Side-chain replacements in an antibody Fv modelled against a bacterial plasmid maintenance system killer protein

The target was the plasmid maintenance system killer protein, with the sequence: MIKNIVGKITKDIAGKGTSKKFPKKLNDRAIFILMALSDVNDFKDLKKICEPPSLKIHKLKGSMKDYWSITIQKPWCIIFKYHRGDFIDVEIGDYHD

The starting Fv, numbered sequentially along VH and along VL, was: VH: QVQLVQSGAEVKKPGSSVKVSCKASGGDYDLYSLSWVRQAPGQGLEWMGWIRLANGKTNYAQKFQGRVIITADESSNTAYMELNSLKSEDTAVYYCAKLTFFINFDGKTRYTMILEIWGQGTMVTVSS VL: DIVLTQTPLSLPVSLGDQASISCRSSQSLVDSDGNTWLHWYLQKPGQSPKLLIYKASNRASGVPDRFSGSGSGTDFTLKISRVEAEDLGVYFCSQSYQTFTTTFGAGTKLELK

Predicted structure:
Amino acid sequence: MIKNIVGKITKDIAGKGTSKKFPKKLNDRAIFILMALSDVNDFKDLKKICEPPSLKIHKLKGSMKDYWSITIQKPWCIIFKYHRGDFIDVEIGDYHD
Amino acid sequence: QVQLVQSGAEVKKPGSSVKVSCKASGGDYDLYSLSWVRQAPGQGLEWMGWIRLANGKTNYAQKFQGRVIITADESSNTAYMELNSLKSEDTAVYYCAKLTFFINFDGKTRYTMILEIWGQGTMVTVSS
Amino acid sequence: DIVLTQTPLSLPVSLGDQASISCRSSQSLVDSDGNTWLHWYLQKPGQSPKLLIYKASNRASGVPDRFSGSGSGTDFTLKISRVEAEDLGVYFCSQSYQTFTTTFGAGTKLELK
Repeated sequence: MIKNIVGKITKDIAGKGTSKKFPKKLNDRAIFILMALSDVNDFKDLKKICEPPSLKIHKLKGSMKDYWSITIQKPWCIIFKYHRGDFIDVEIGDYHD
Repeated sequence: QVQLVQSGAEVKKPGSSVKVSCKASGGDYDLYSLSWVRQAPGQGLEWMGWIRLANGKTNYAQKFQGRVIITADESSNTAYMELNSLKSEDTAVYYCAKLTFFINFDGKTRYTMILEIWGQGTMVTVSS
Repeated sequence: DIVLTQTPLSLPVSLGDQASISCRSSQSLVDSDGNTWLHWYLQKPGQSPKLLIYKASNRASGVPDRFSGSGSGTDFTLKISRVEAEDLGVYFCSQSYQTFTTTFGAGTKLELK
């Protein structure tokens, strides 16, 4: 279950379906990932849904070691913390590669 | 842009089944959620159910529970609606439509569903 | 279950008239954030339904600004400031407040006098 979301892009995509700072062609993919995070009760179920290679899920390292990342499409991803069935600080962001 | 193209008109006898197809093009098929809506001649719209294509999860309107089966075939980017035990009252145009979701976090997660993109419709006639 | 009642069922107009269509819900469609989960569709003769207005007042892409939606709580109105020939057809209100479901009003036919 998503406990909270972070940032204007995330709030706009979830609540309005679009954001000025986010590529419109990626709206459906971002919404799909947010729905998956909202619907699953177990992290194993999320991995099954993200098993198609296009969604690539992995754990972050270093100062972000408590975070997971799901790739929307480079450089865009969704990051979050996971605790006991809950997704915390869920955020859409970009990473420059 | 997403486009939905449905199978052609069908004529069926009472007691038989019909399976209507809806082929999607544009965008990523696995990301879609599709709904089925029917309209009897001169009547309003009836929502029948939806499917989430990524995991095959369905939700059916209570009126159609037990008679409708909604499925999907990823290899052909096609969803199907099968309606069993047909009666003359099932004569209608059957539409598929792509769901657009909004997600609200107002103490609980809430999904708002709109039917933004519609197929052309498939006439199913059940004649005795 | 949420029931939507549309009035009138038939609305005869002349081209250039203002038109007003009502939809009443059996319960509030407003969530705790103030979002309203009432939508409008237009079905032109011989065509599939098309989304017109979503969340009470937001025009869908390509919808002319002569269409406006208003209302909150249980009472909703769709207005057309100047009816054109392409506006003729059946207007349906719809709700998506109920989790994982949607329902439609019976429709209002906008037709020439």

None of these binders was made or assayed; all structures and binding effects were computed.

In trial 1, VH Arg52→Asp/Ile103→Leu was predicted to leave a poorer binder than the starting design, which remained the reference. No reliable binding mode emerged. Arg52 in CDR-H2 had formed a salt bridge with target Asp39, while Ile103 in CDR-H3 had rested on target Leu34 and Met35 and shared a backbone hydrogen bond with Ala14. Charge reversal opposite Asp39 was a plausible cause.

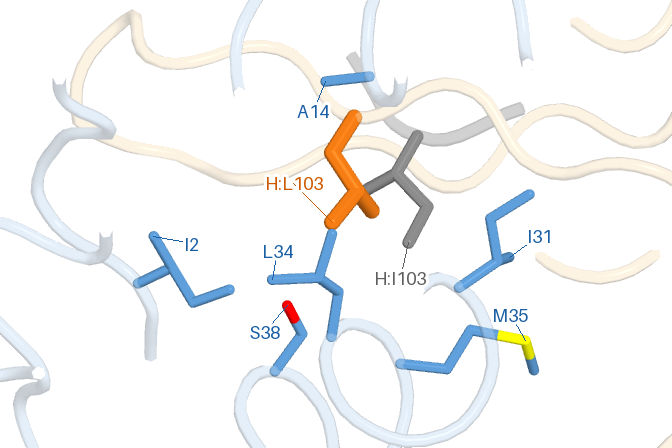
VH Ile103→Leu near target Ala14, Leu34 and Met35, with the old side chain gray, the new one orange and target residues blue. In every panel, a dashed line is a polar contact in that particular model; only those that persist from model to model count as bonds in the text.

In trial 2, VH Leu31→Phe/Asn104→Gln/Thr109→Val made the Fv bind far better in the prediction, and this became the reference. Leu31 in CDR-H1 had lain against target Arg29 and Phe32; the broader phenylalanine ring also reached Asp28, Pro53 and Leu55. In CDR-H3, Gln104 and Val109 only grazed the target. The ring was therefore the likeliest contributor, although it was not tested alone.

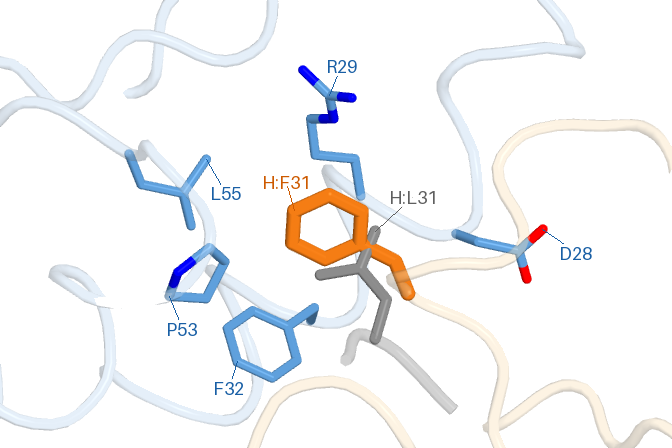
VH Leu31→Phe with target Asp28, Arg29, Phe32, Pro53 and Leu55.

In trial 3, VH Asn55→Gly/Phe102→Tyr/Tyr111→His made for a worse predicted binder and was discarded. Gly55 in CDR-H2 lost the contact with target Phe32. In CDR-H3, Tyr102 stayed against target Gly15 and Lys16, but His111 hydrogen-bonded to target Ser38 instead of Asp39, perhaps because it lacked tyrosine's reach.

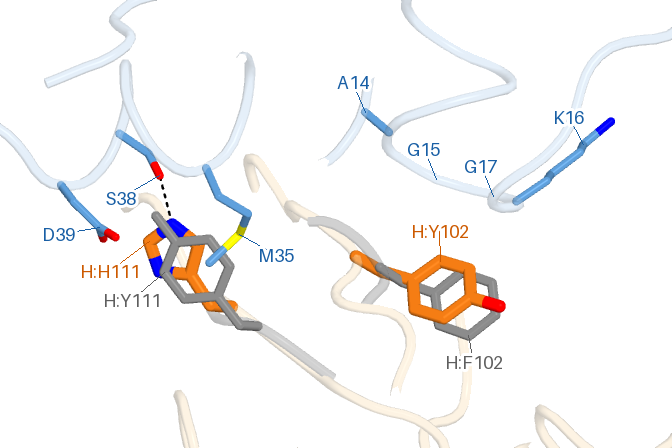
VH Phe102→Tyr/Tyr111→His with target Gly15, Lys16, Met35, Ser38 and Asp39.

In trial 4, VH Ala54→Gly/Lys108→Asp left predicted binding about unchanged, and the reference stood. Without its methyl group, position 54 in CDR-H2 lost target Pro53 and only brushed Phe32. Position 108 in CDR-H3 had no stable contact with either charge. Neither side chain appeared essential.

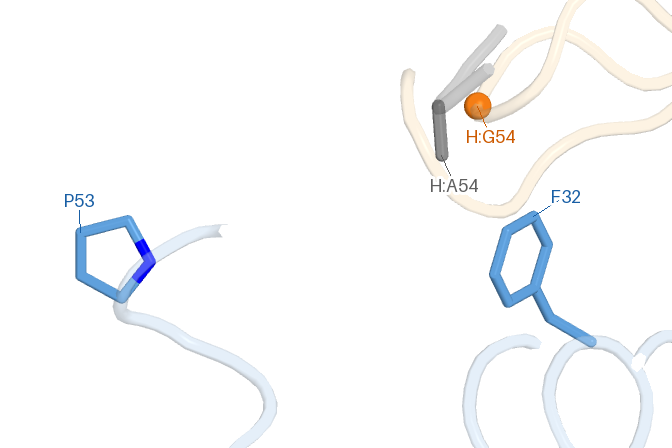
VH Ala54→Gly with target Phe32 and Pro53.

In trial 5, VH Ala54→Gly/Met113→Pro was predicted to make the Fv bind worse and was not kept. Gly54 behaved as before, and neither residue at 113 engaged the target steadily. However, VH Asn55 lost target Phe32 and VH Ile103 lost target Met35. Since Gly54 had been tolerated, proline may have distorted the CDR-H3 backbone.

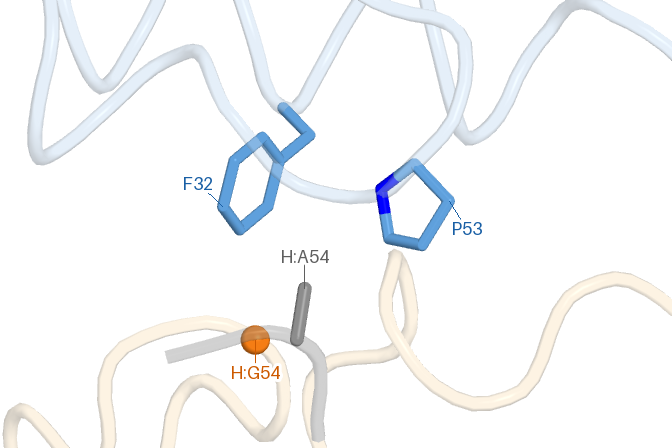
VH Ala54→Gly beside target Phe32 and Pro53.

In trial 6, VH Asp28→Asn/Ala54→Leu with VL Phe100→Tyr made for a far worse predicted binder and was dropped. Neutral Asn28 in CDR-H1 gave up the salt bridge to target Arg29. Leu54 kept target Phe32, but both it and VH Phe31 lost Pro53. VL Tyr100 in CDR-L3 gained a hydrogen bond to target Asp39, which apparently could not offset these losses.

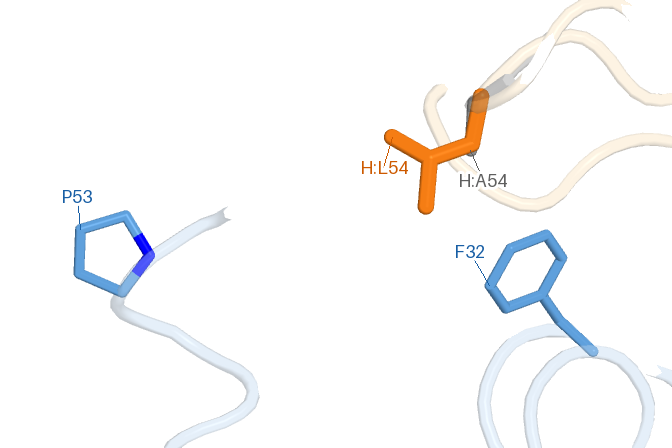
VH Ala54→Leu with target Phe32 and Pro53.

In trial 7, VH Asn55→Asp/Thr100→Ile was predicted to give a better binder than the reference and replaced it. Asp55 lay against target Phe32 as asparagine had, and Ile100 in CDR-H3, like threonine, only skimmed target Ile31. VH Asp28 added side-chain packing with target Arg29. These small differences did not clearly explain the gain.

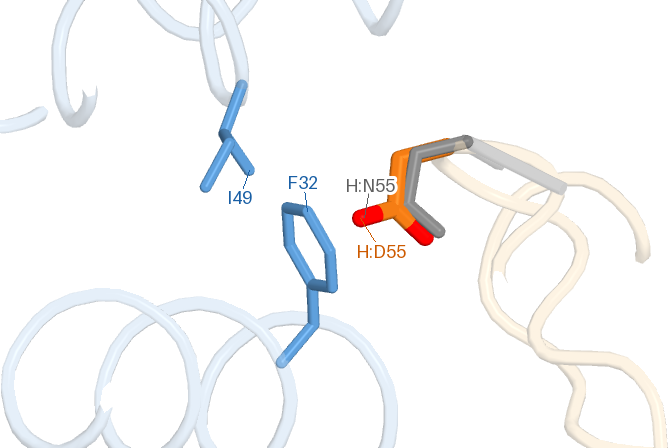
VH Asn55→Asp with target Phe32 and Ile49.

In trial 8, VH Phe31→Leu/Ala54→Gly/Val109→Ile made the Fv bind far worse in the model, so the reference was retained. Leu31 surrendered target Asp28, Pro53 and Leu55, and Gly54 also lost Pro53, while Ile109 settled against target Ser38. Together with trial 2, this suggested that an aromatic ring filled the site at position 31 better than leucine.

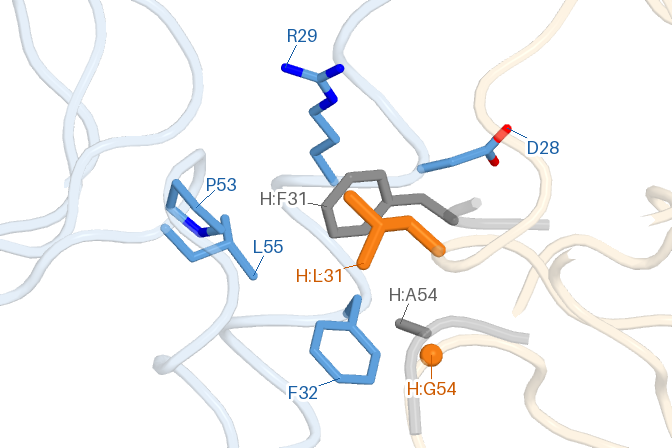
VH Phe31→Leu/Ala54→Gly with target Asp28, Arg29, Phe32, Pro53 and Leu55.

In trial 9, VH Arg52→His/Lys98→Thr/Ile103→Tyr/Tyr111→Leu made for a far worse predicted binder and was rejected. The complex could not be modelled with confidence. The replacements removed the groups through which Arg52 and Tyr111 had bound target Asp39 and Lys98 in CDR-H3 had paired with target Asp28. They also added bulk beside target Leu34 and Met35. These effects could not be separated.

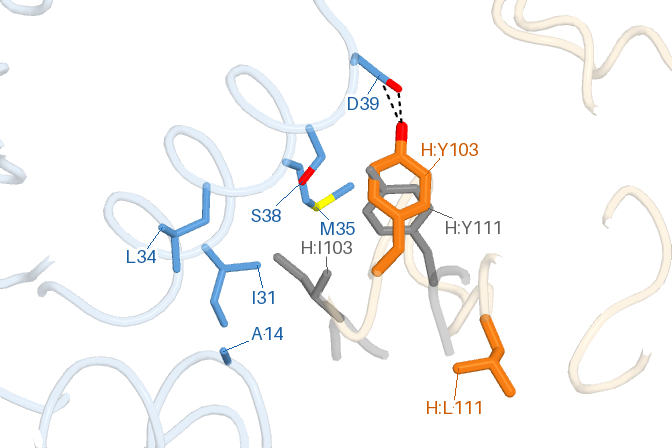
VH Ile103→Tyr/Tyr111→Leu with target Ala14, Leu34, Met35, Ser38 and Asp39.

In trial 10, VH Arg52→Lys/Phe102→Ser/Phe105→Pro was predicted to leave a far poorer binder and was set aside. Again no dependable placement was found. Lysine preserved the charge at 52, but CDR-H3 lost the rings that had covered target Gly15 to Gly17 (Phe102) and Ile2 and Ile5 (Phe105). Lost nonpolar surface may have mattered, as may lysine's shorter reach.

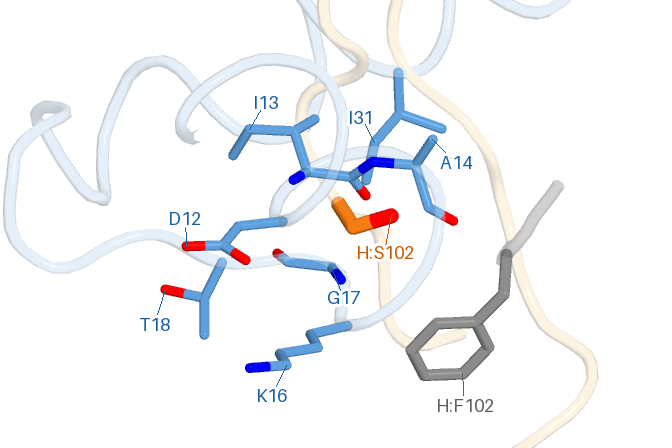
VH Phe102→Ser, laid onto the earlier design's pose, near target Ala14, Lys16, Gly17 and Ile31.

In trial 11, VH Phe31→Tyr/Phe105→Tyr/Tyr111→Leu made predicted binding far worse, and the reference stayed. Tyr31 lost target Pro53 and Tyr105 lost target Ile5, suggesting that hydroxyl groups fitted these nonpolar patches poorly. Leu111 could not hydrogen-bond to target Asp39 and no longer rested on Met35 or Ser38.

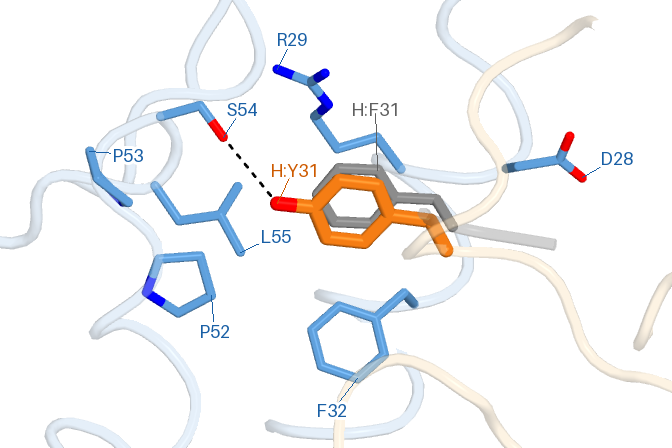
VH Phe31→Tyr with target Asp28, Arg29, Phe32, Pro53 and Leu55.

In trial 12, VH Asp30→Leu/Ala54→Gly/Phe101→Val/Asp106→Glu made for a better predicted binder, which became the reference. Asp30 in CDR-H1 had made no lasting contact, whereas Leu30 met the nonpolar ring of target Pro53. Gly54 lay only lightly on the target, and neighboring VH Asp55 shifted from target Phe32 to Ile49. In CDR-H3, Val101 kept target Met35 and added Ile31, while Glu106 remained unengaged. VH Tyr111 also hydrogen-bonded to the Met35 backbone. No single replacement could be credited.

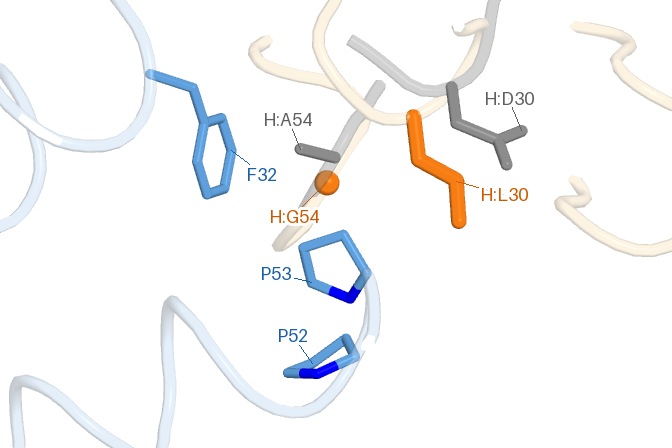
VH Asp30→Leu/Ala54→Gly with target Phe32, Pro52 and Pro53.

In trial 13, VH Arg52→Tyr/Phe102→Tyr/Tyr111→Glu was predicted to give a far poorer binder and was not adopted. Its position on the target was uncertain. Target Asp39 lost its salt-bridge partner, and a carboxylate took the place of its hydrogen-bond donor, which probably mattered more than the hydroxyl added at 102.

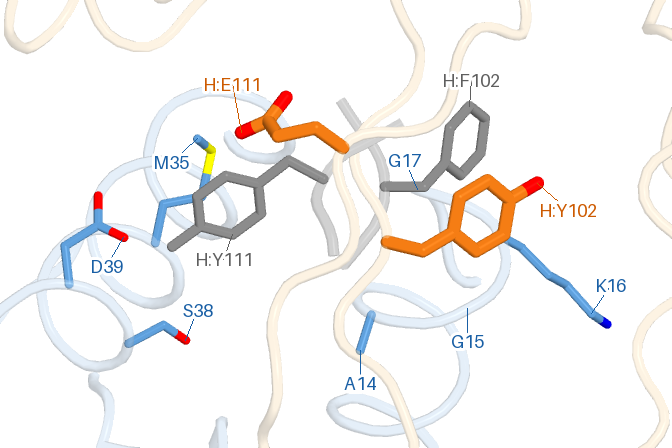
VH Phe102→Tyr/Tyr111→Glu with target Gly15, Lys16, Met35, Ser38 and Asp39.

In trial 14, VH Ser33→Val/Asp55→Ala/Tyr111→Glu with VL Phe100→Ile made the Fv bind far worse in the prediction and was discarded. VH Val33 in CDR-H1 pressed against target Met35, but VH Ala55 loosened from Ile49 and VL Ile100 lost its slight touch on Met35. VH Glu111 hydrogen-bonded to target Ser38, yet left Met35 and sat close to Asp39, making charge repulsion a likely cost even with VH Arg52 present.

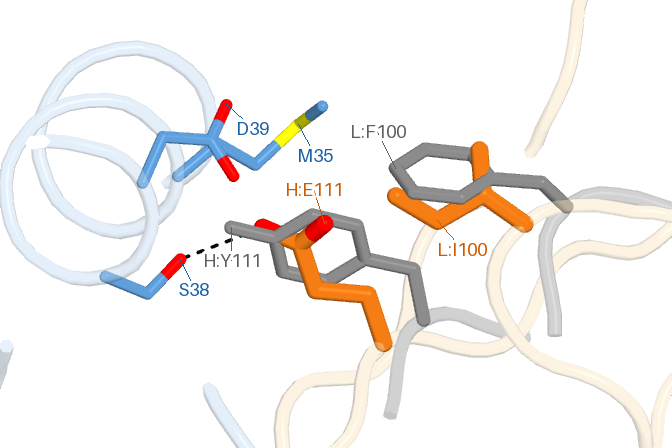
VH Tyr111→Glu and VL Phe100→Ile with target Met35, Ser38 and Asp39.

In trial 15, VH Arg52→Tyr/Tyr111→Asp with VL Phe100→His made for a far worse predicted binder and was dropped. No trustworthy complex was obtained. As in trial 13, a positive charge was removed and a negative one added where the reference had met target Asp39, presumably with the same effect.

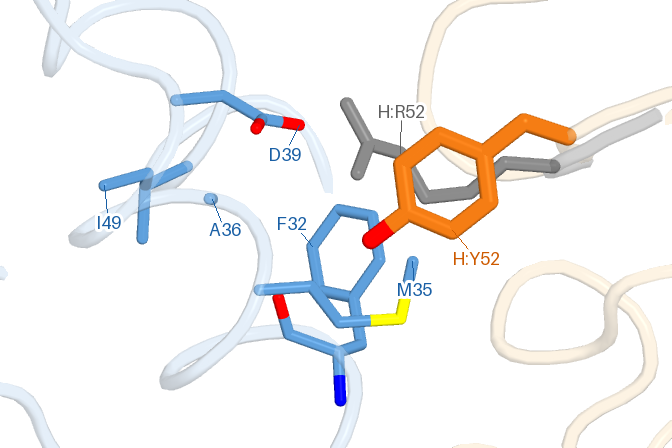
VH Arg52→Tyr with target Phe32, Met35, Asp39 and Ile49.

In trial 16, VH Val101→Phe with VL Tyr97→Phe was predicted to leave binding essentially unchanged, and the reference was kept. VH Phe101 retained target Met35 but not Ile31, and VL position 97 in CDR-L3 had no steady contact either way. VH Tyr111 lost its bond to the Met35 backbone, while VH Lys57 gained a salt bridge to target Asp39. Valine at 101 thus seemed unlikely to explain the gain in trial 12.

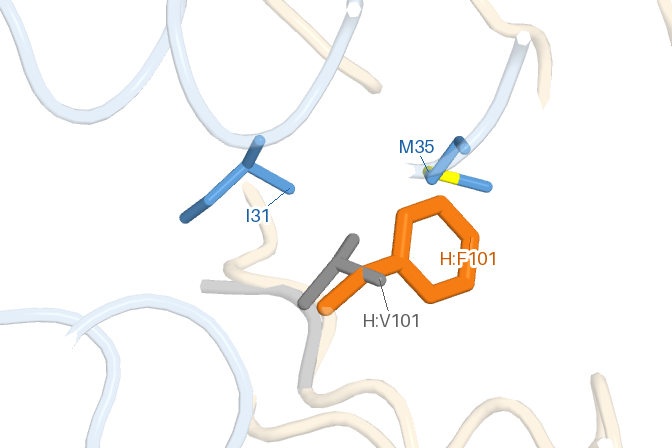
VH Val101→Phe with target Ile31 and Met35.

In trial 17, VH Tyr32→Trp/Gly54→Tyr/Tyr111→Leu made the Fv bind worse in the model and was not carried forward. Trp32 in CDR-H1 added a hydrogen bond to target Asp28, and Tyr54 lay against target Phe32, Ile49 and Leu55, bonding to the Ile49 backbone. However, VH Leu30 and Phe31 lost target Pro53, and Leu111 kept only Met35, without tyrosine's hydrogen bonds. The losses seemingly outweighed the new contacts.

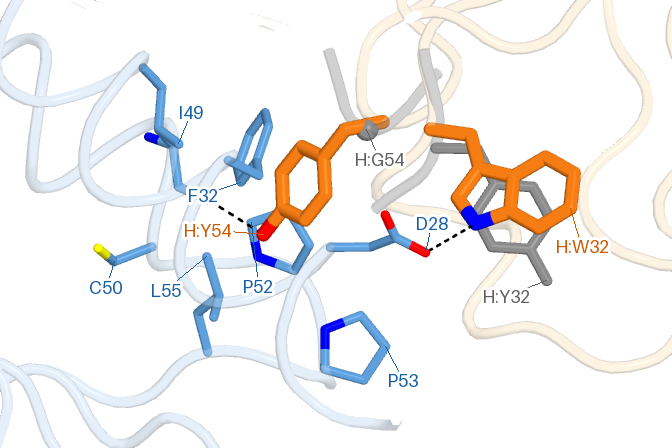
VH Tyr32→Trp/Gly54→Tyr with target Asp28, Phe32, Ile49, Pro53 and Leu55.

The best design was that of trial 12, which included the replacements from trials 2 and 7. It had a confidently modelled interface and was predicted to bind far better than the starting Fv. Its sequence was: VH: QVQLVQSGAEVKKPGSSVKVSCKASGGDYLFYSLSWVRQAPGQGLEWMGWIRLGDGKTNYAQKFQGRVIITADESSNTAYMELNSLKSEDTAVYYCAKLIVFIQFEGKVRYTMILEIWGQGTMVTVSS VL: DIVLTQTPLSLPVSLGDQASISCRSSQSLVDSDGNTWLHWYLQKPGQSPKLLIYKASNRASGVPDRFSGSGSGTDFTLKISRVEAEDLGVYFCSQSYQTFTTTFGAGTKLELK

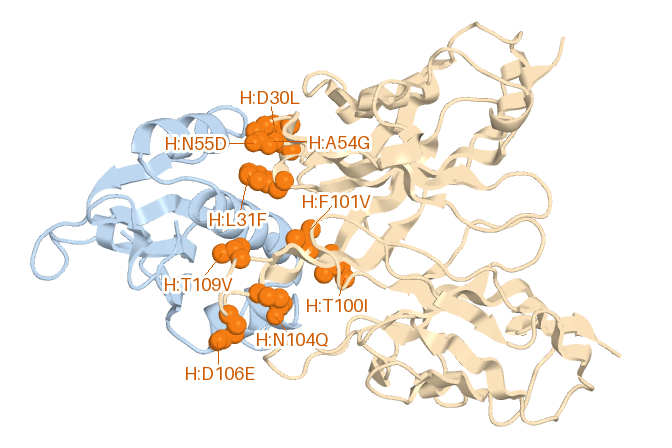
The final complex, with the target pale blue, the binder pale orange and side chains that differ from the start as orange spheres.

Overall, the predictions favored a cation and a hydrogen-bonding aromatic residue opposite target Asp39, supplied by VH Arg52 and Tyr111. Every variant replacing either fared worse, and all those lacking Arg52 could not be placed reliably, although other replacements were always present. The better designs also kept VH Asp28 paired with target Arg29, VH Lys98 with target Asp28, and VL Lys55 with the target Gly15 backbone.

Elsewhere the predictions favored nonpolar side chains: VH Phe31 across target Phe32, Pro53 and Leu55, Leu30 on Pro53, Phe102 over Gly15 to Gly17, Ile103 on Leu34 and Met35, and Phe105 on Ile2 and Ile5. VH position 101 accepted valine or phenylalanine, and position 54 alanine or glycine. The features to avoid, each inferred from combined replacements, were acids at VH 52 or 111, loss of the salt bridges, smaller or hydroxylated replacements for the phenylalanines at 31, 102 and 105, bulk at 54, and proline at 105 or 113.